# Editing a minibinder against a Gordonia tail terminator

The target, a tail terminator from Gordonia (possibly a single domain of it): MSNDPLADVIAYVEPRLPDCYVADEAPPETAFEKRLPVVLIRDLPGGVDDMPWQSAFGALTEVFAFDVDVYAARREDCRAISRKLRRILAAMILDPNVAARSVTEVVGFARRPDHNKYIVRDGAEYELRRPYVT

The starting design, an 84-residue minibinder: MSNEIKIEVEIEGDLVDVTFEISKNIEIDVIYLLKNKRFVLEVLVADDDDDDDHYYIVHQSEHDNPEEAIKALEEALKKYLKKR

The two are predicted to dock like this:
């Protein structure tokens, strides 16, 4: 477990999707289609840390909210990767490196519009809770 | 259509996923990370009217051993086979 939960999530997901480009930044627009399928994992604002008085002996809990996007050339590919990513994220609660106490799908996978009509995009929103790293 | 349950097994690295397709709209996943010997059970449901392939997680639990996971799977199967 590091003090960068986004990096820890990407390190968990990337080896489990070896045929995908998994990152926190999109590839350059000129290379984007060649890199498909692409999975982007990005911070969301608004995680709320648990307050210290909620645990008399407790370590503070970090709340990390993040967005996941799946881009593919075909609808069936995008859906298959999204379903696989959902399973990977469900199992993330088991991973000792992320050390999540909970992983919650806040907004389920759904089709998101993309400016490029030749790219299919699905996305979801997740929250994880874990102890602070000090 | 069929009364059969489609079962798919996928293994990717240290992740094992067993999927039970109960109907076109209902799926049960049993997910296992080999190195920690714990399980996640997940039930996904799609809306019949939803053309954008959206699935909702209606149940998610973790289990410390296979016996607990099997019991949870049996309960989920009993519940969701009735909803086919």
């Amino acid at each position: 477990m590091s003090n960068d939960p986004l990096a820890d999530v990407i390190a968990y997901v990337e080896p489990r999707l070896p045929d995908c480009y998994v990152a926190d930044e999109a590839p350059p627009e000129t290379a984007f289609e060649k890199r498909l399928p692409v999975v982007l994992i990005r911070d969301l604002p608004g995680g709320v840390d648990d307050m210290p008085w909620q645990s008399a002996f407790g370590a503070l809990t970090e709340v990390f909210a993040f967005d996941v996007d799946v881009y593919a050339a075909r609808r069936e590919d995008c859906r298959a990767i999204s379903r696989k990513l959902r399973r990977i994220l469900a199992a993330m609660i088991l991973d000792p490196n992320v050390a999540a106490r909970s992983v919650t799908e806040v907004v389920g996978f759904a089709r998101r519009p993309d400016h490029n009509k030749y790219i299919v995009r699905d996305g979801a929103e997740y929250e994880l809770r874990r102890p602070y790293v000090t | 259509m069929s009364n059969e349950i489609k079962i798919e097994v996928e293994i990717e690295g240290d992740l094992v996923d067993v999927t039970f397709e109960i109907s076109k709209n209902i799926e049960i996943d049993v997910i296992y990370l080999l190195k920690n010997k714990r399980f996640v059970l997940e039930v996904l449901v799609a809306d019949d009217d939803d053309d954008d392939d959206h699935y909702y997680i209606v149940h998610q639990s973790e289990h410390d051993n296979p016996e607990e996971a099997i019991k949870a799977l049996e309960e989920a199967l009993k519940k969701y086979l009735k909803k086919r």

The target site was largely helical and positively charged, with Arg16, Arg75, Arg79, Arg83, Lys84, Arg86 and Arg87 alongside a nonpolar patch of Ile88, Ala91, Ile93 and Leu94. The binder met it with β-strands and their connecting loops.

All structures and binding effects described here were computed, not measured. Each candidate carried one or two binder edits and was compared with the incumbent, the best design up to that point.

## Glu12Lys

Binder Glu12, on the first strand, formed a salt bridge with target Lys84 and lay against Arg16 and Pro18. Lysine here was predicted to diminish binding. No reliable pose emerged, probably because the edit put a positive charge among positive neighbours.

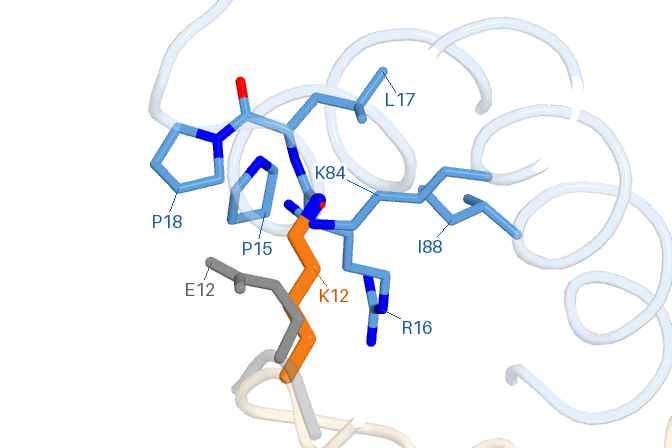
Glu12Lys overlaid on the earlier pose near target Arg16, Pro18 and Lys84, with the old side chain gray, the new one orange and target residues blue. Throughout, dashed lines are the polar contacts of just the one model drawn; the description keeps to bonds found in a majority of the models.

## Asn36Gln

From a binder loop, Asn36 hydrogen-bonded to the backbone of target Leu94. Lengthening it to glutamine was expected to reduce affinity, and the binder's placement became uncertain. Backbone partners offer little give, so the longer amide may have overshot.

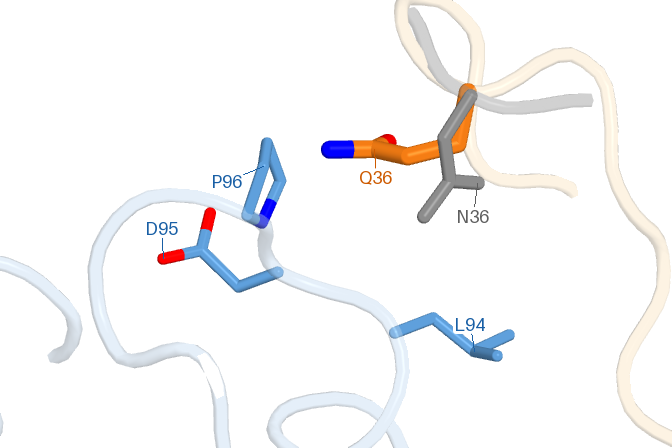
Asn36Gln beside target Leu94, Asp95 and Pro96.

## Asp14Asn

The binder's loop residue Asp14 formed a salt bridge with target Arg16. Its neutral counterpart, asparagine, was predicted to be damaging and left the complex poorly defined. The two side chains have nearly the same shape, which pointed to the lost charge.

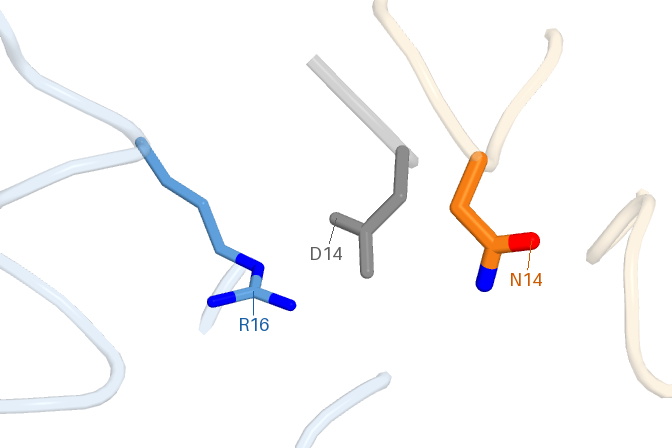
Asp14Asn next to target Arg16.

## Glu27Leu

On the binder's third strand, Glu27 paired with target Arg83 and Arg87. The prediction for leucine was diminished binding, with no dependable docking. A hydrocarbon side chain presumably left those arginines short of a negative partner.

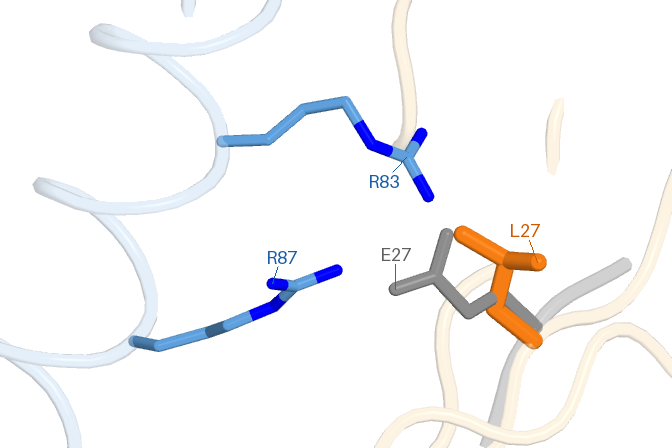
Glu27Leu superimposed on the earlier pose, with target Arg83 and Arg87.

## Ile57Asp and Gln60Leu

On the binder's fifth strand, Ile57 grazed target Glu105, while Gln60 brushed Ala90 and Val103. Together the edits were expected to reduce affinity, and the model settled on no clear arrangement. Asp57 might have repelled Glu105, but neither edit was tested alone.

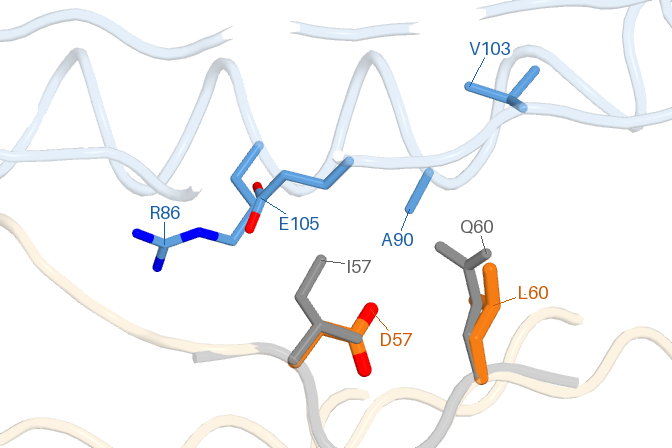
Ile57Asp and Gln60Leu laid onto the earlier pose, near target Ala90, Val103 and Glu105.

## Glu12Val and Leu44Tyr

This candidate replaced binder Glu12, the partner of target Lys84, and fourth-strand Leu44, which rested on target Arg86. The pair was predicted to be damaging and yielded no trustworthy pose. Valine may have surrendered the salt bridge without adding useful contact, or tyrosine may have crowded Arg86.

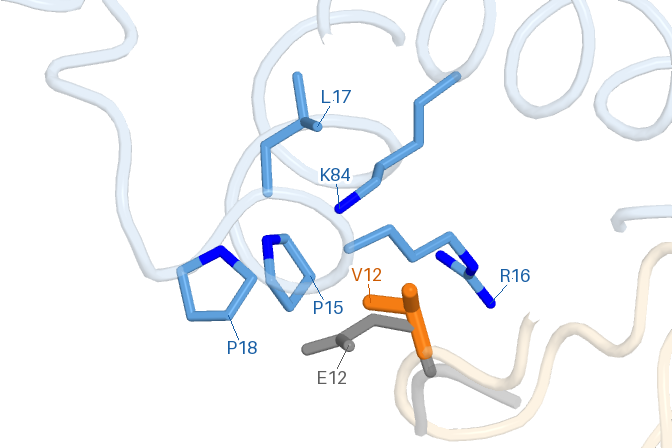
Glu12Val near target Arg16, Pro18 and Lys84.

## Arg38Met

Binder Arg38 reached from a loop to lie against target Leu94. With methionine, affinity was expected to fall, and the binding mode was unresolved. Methionine ordinarily suits a leucine neighbour, so the contacts did not explain this result.

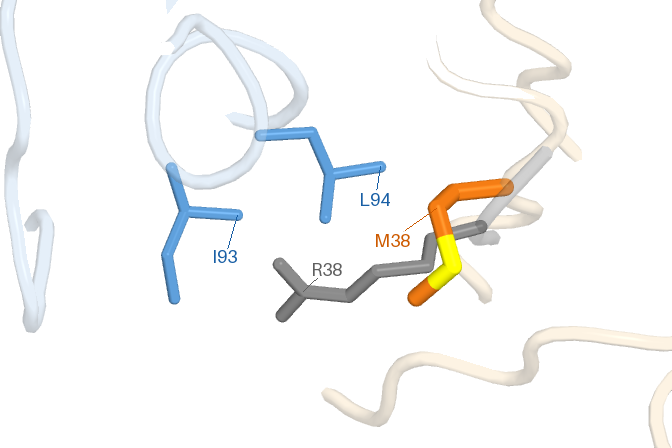
Arg38Met beside target Ile93 and Leu94.

## Asp14Leu

Here leucine replaced binder Asp14, the salt-bridge partner of target Arg16. The edit was predicted to diminish binding and gave no convincing complex. Since polar asparagine had also fared poorly, the negative charge seemed to be what mattered.

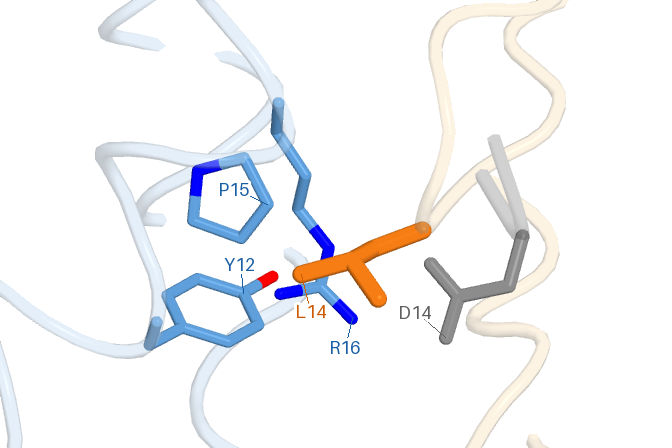
Asp14Leu overlaid on the earlier pose, near target Tyr12, Pro15 and Arg16.

## Asp53Leu

Binder Asp53, in an acidic loop, lay against target Arg79 without forming a salt bridge. Leucine was predicted to boost binding, and this candidate became the incumbent.

Leu53 kept the Arg79 contact, and its nonpolar surface plausibly suited the arginine's hydrocarbon stem better. Elsewhere, binder Glu62 gained contact with target Ile93, while binder Glu10 lost its salt bridge to Lys84 and Glu12 stopped touching Arg16.

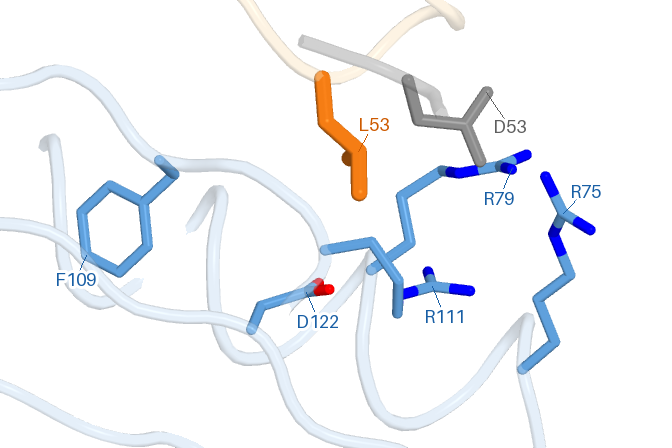
Asp53Leu among target Arg75, Arg79, Phe109 and Asp122.

## Leu53Pro and His54Tyr

The incumbent's Leu53 rested on target Arg79, and neighbouring His54 only skimmed target Phe109. Changing both was expected to reduce affinity sharply. No credible pose remained. Proline could have distorted the loop, although the bulkier tyrosine may have shared the blame.

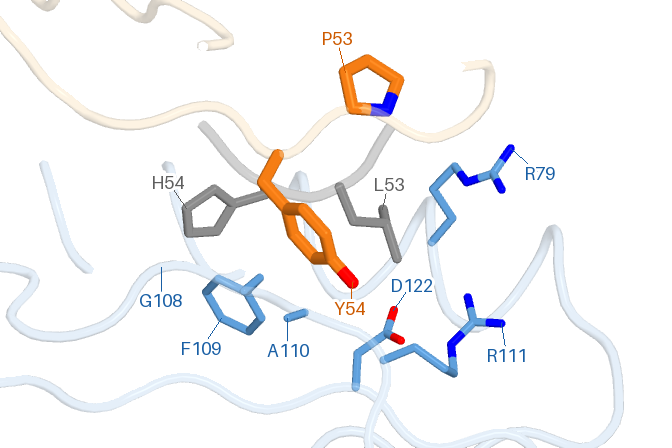
Leu53Pro and His54Tyr superimposed on the earlier pose, near target Arg79, Phe109 and Ala110.

## Asp52Glu and Tyr56Arg

Binder Asp52 formed a salt bridge from the same loop to target Arg79, whereas fifth-strand Tyr56 had no lasting target contact. The combination was predicted to be advantageous, and both edits passed into the new incumbent.

Glu52 paired with target Arg75 instead, perhaps thanks to its longer reach. Arg56 also made no steady contact, but an indirect contribution could not be excluded.

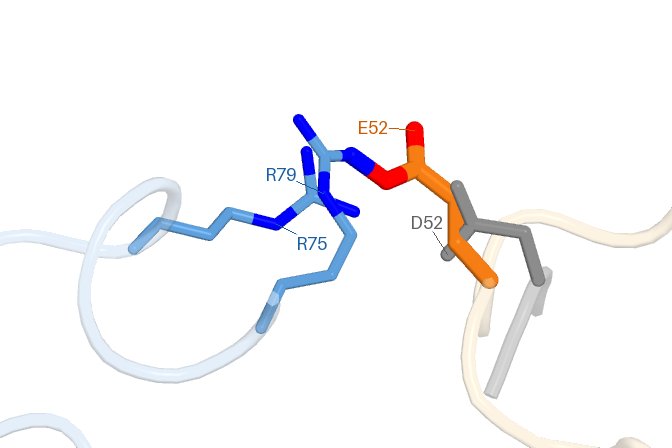
Asp52Glu with target Arg75 and Arg79.

## Leu33Val and Phe39Tyr

Binder Leu33, on the third strand, nestled against target Ala91, Leu94 and Asp95. Phe39, on the fourth, made glancing contact with Leu94. This candidate was predicted to diminish binding.

Val33 retained only Leu94, and Tyr39 remained marginal. New contacts appeared from binder Glu12 to target Ile88, Leu15 to Ala91 and Glu21 to Arg83, but evidently did not compensate. Thinner coverage by valine was a likely cause, though it was not isolated.

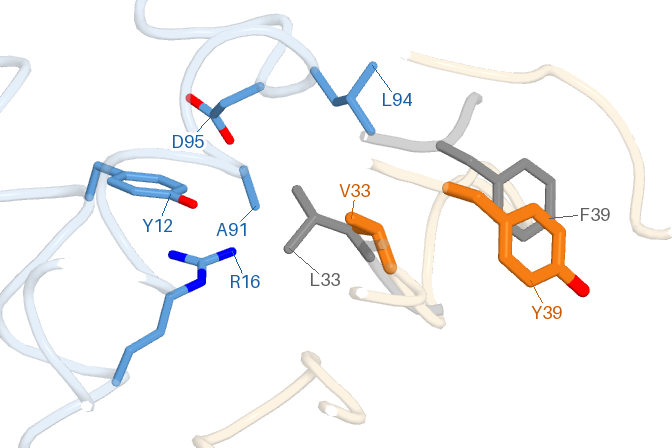
Leu33Val and Phe39Tyr near target Ala91, Leu94 and Asp95.

## Glu12Trp and Arg38Ile

Binder Glu12 still paired with target Lys84, and Arg38 still lay on target Leu94. These edits were predicted to be severely damaging, leaving the binder without a well-defined position. Tryptophan may have fitted poorly, but replacing Arg38 had already been unfavorable on its own.

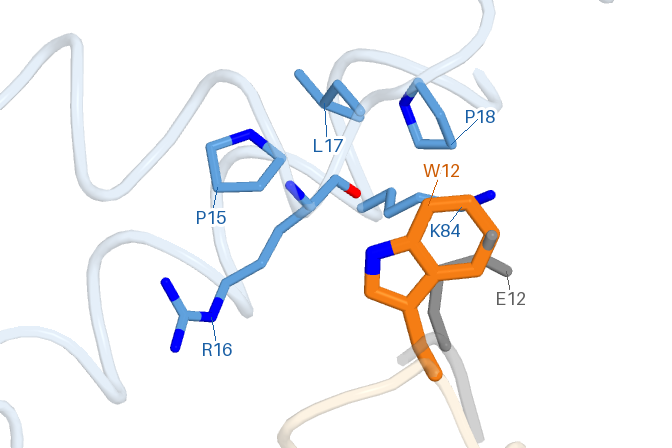
Glu12Trp laid onto the earlier pose, near target Arg16, Pro18 and Lys84.

## Asp29Ala and Leu33Lys

On the binder's third strand, Asp29 now only grazed target Arg87, while Leu33 covered Ala91, Leu94 and Asp95. A large drop in affinity was expected for the pair, and no reliable docking was found. Lysine on a mostly nonpolar patch and the loss of an acid near Arg87 were both plausible costs.

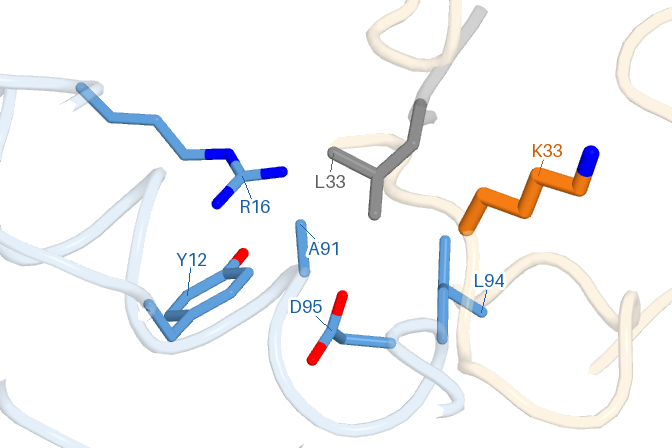
Leu33Lys overlaid on the earlier pose, near target Ala91, Leu94 and Asp95.

## Lys83Tyr

Lys83, in the binder's helix, had no persistent contact with the target. Tyrosine there was predicted to diminish binding. It made no steady contact either, so the interface offered no explanation.

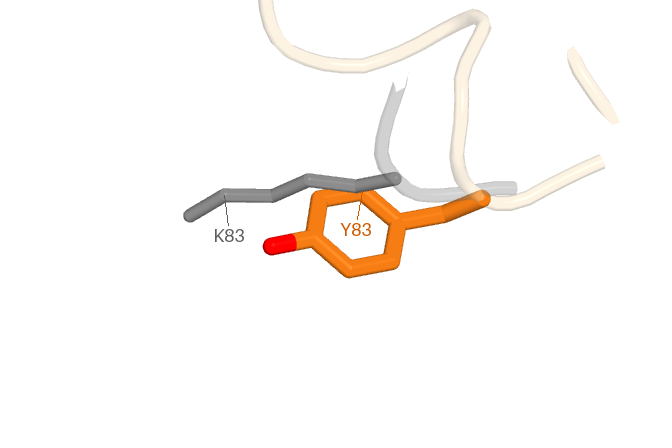
Lys83Tyr, with no target residue close enough to be drawn.

## Glu12Tyr and Asp50Trp

Binder Glu12 held its salt bridge to target Lys84, and loop residue Asp50 had no stable partner on the target. The two edits were expected to enhance affinity greatly, and both entered the incumbent.

The binder's Tyr12 lay against target Arg16, Lys84, Arg87 and Ile88 and hydrogen-bonded to Arg87. Trp50 merely brushed target Arg79. Binder Leu15 also gained contact with target Arg16, and Ile31 with Ala91.

Tyrosine can set its ring against long basic side chains while offering a hydroxyl, a combination that lysine, valine and tryptophan lack. That made it the likelier contributor, although no candidate separated it from Trp50.

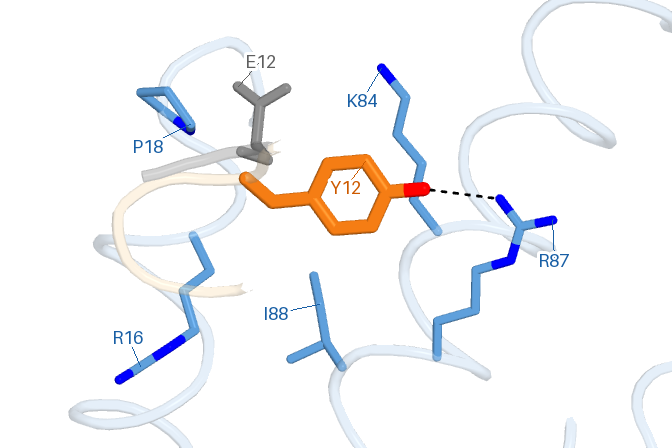
Glu12Tyr among target Arg16, Lys84, Arg87 and Ile88.

## Glu52Gln and Glu62Arg

By now binder Glu52 made only faint contact with target Arg75, and fifth-strand Glu62 rested on target Ile93. The edits were predicted to be tolerated, with essentially no change in binding, so the incumbent stayed.

Gln52 had no steady target contact, while Arg62 touched both Ile93 and Leu94. Either charge mattered little at these positions, or a small loss offset a small gain.

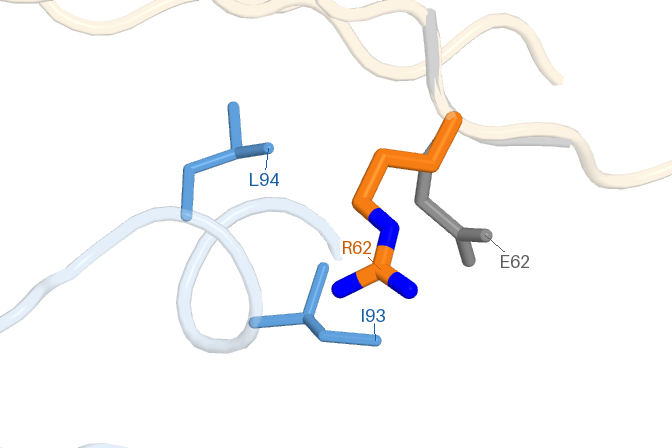
Glu62Arg beside target Ile93 and Leu94.

## The final design

The best design carried Glu12Tyr, Asp50Trp, Asp52Glu, Asp53Leu and Tyr56Arg. It was predicted to bind far better than the starting design, with a confidently modelled interface.

Its sequence: MSNEIKIEVEIYGDLVDVTFEISKNIEIDVIYLLKNKRFVLEVLVADDDWDELHYRIVHQSEHDNPEEAIKALEEALKKYLKKR

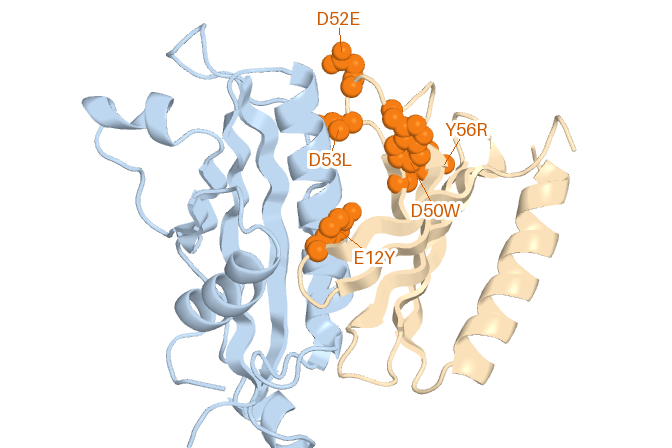
The whole final complex, with the target pale blue, the binder pale orange and side chains that differ from the start as orange spheres.

## What this target wants from a binder

The predictions favored acids facing the target's arginines. Binder Asp14 paired with target Arg16, and Glu27 with Arg83 and Arg87, and removing either charge was predicted to diminish binding. Target Arg87 was the hub, also engaging binder Glu10, Asp17, Thr19 and Asp29, while Arg86 paired with binder Asp29 and Glu42.

They also favored packing against those basic side chains. The best design had tyrosine at binder position 12, among target Arg16, Lys84, Arg87 and Ile88, and leucine at 53, against Arg79, Phe109 and Asp122. Nearby, binder Tyr55 lay on target Arg86 and hydrogen-bonded to Glu105 and the Phe109 backbone.

Over the nonpolar patch from target Ile88 to Leu94, the models favored hydrophobic cover from binder Leu15, Ile31, Leu33 and Val40, with Arg38 retained and the short amide of Asn36 meeting the Leu94 backbone.

The predictions argued against lysine at binder position 12, neutral residues at 14 or 27, glutamine at 36, methionine at 38 and tyrosine at 83. Valine or tryptophan at 12, a smaller or charged residue at 33, proline at 53 and aspartate at 57 also looked unfavorable, though these were seen only in paired edits.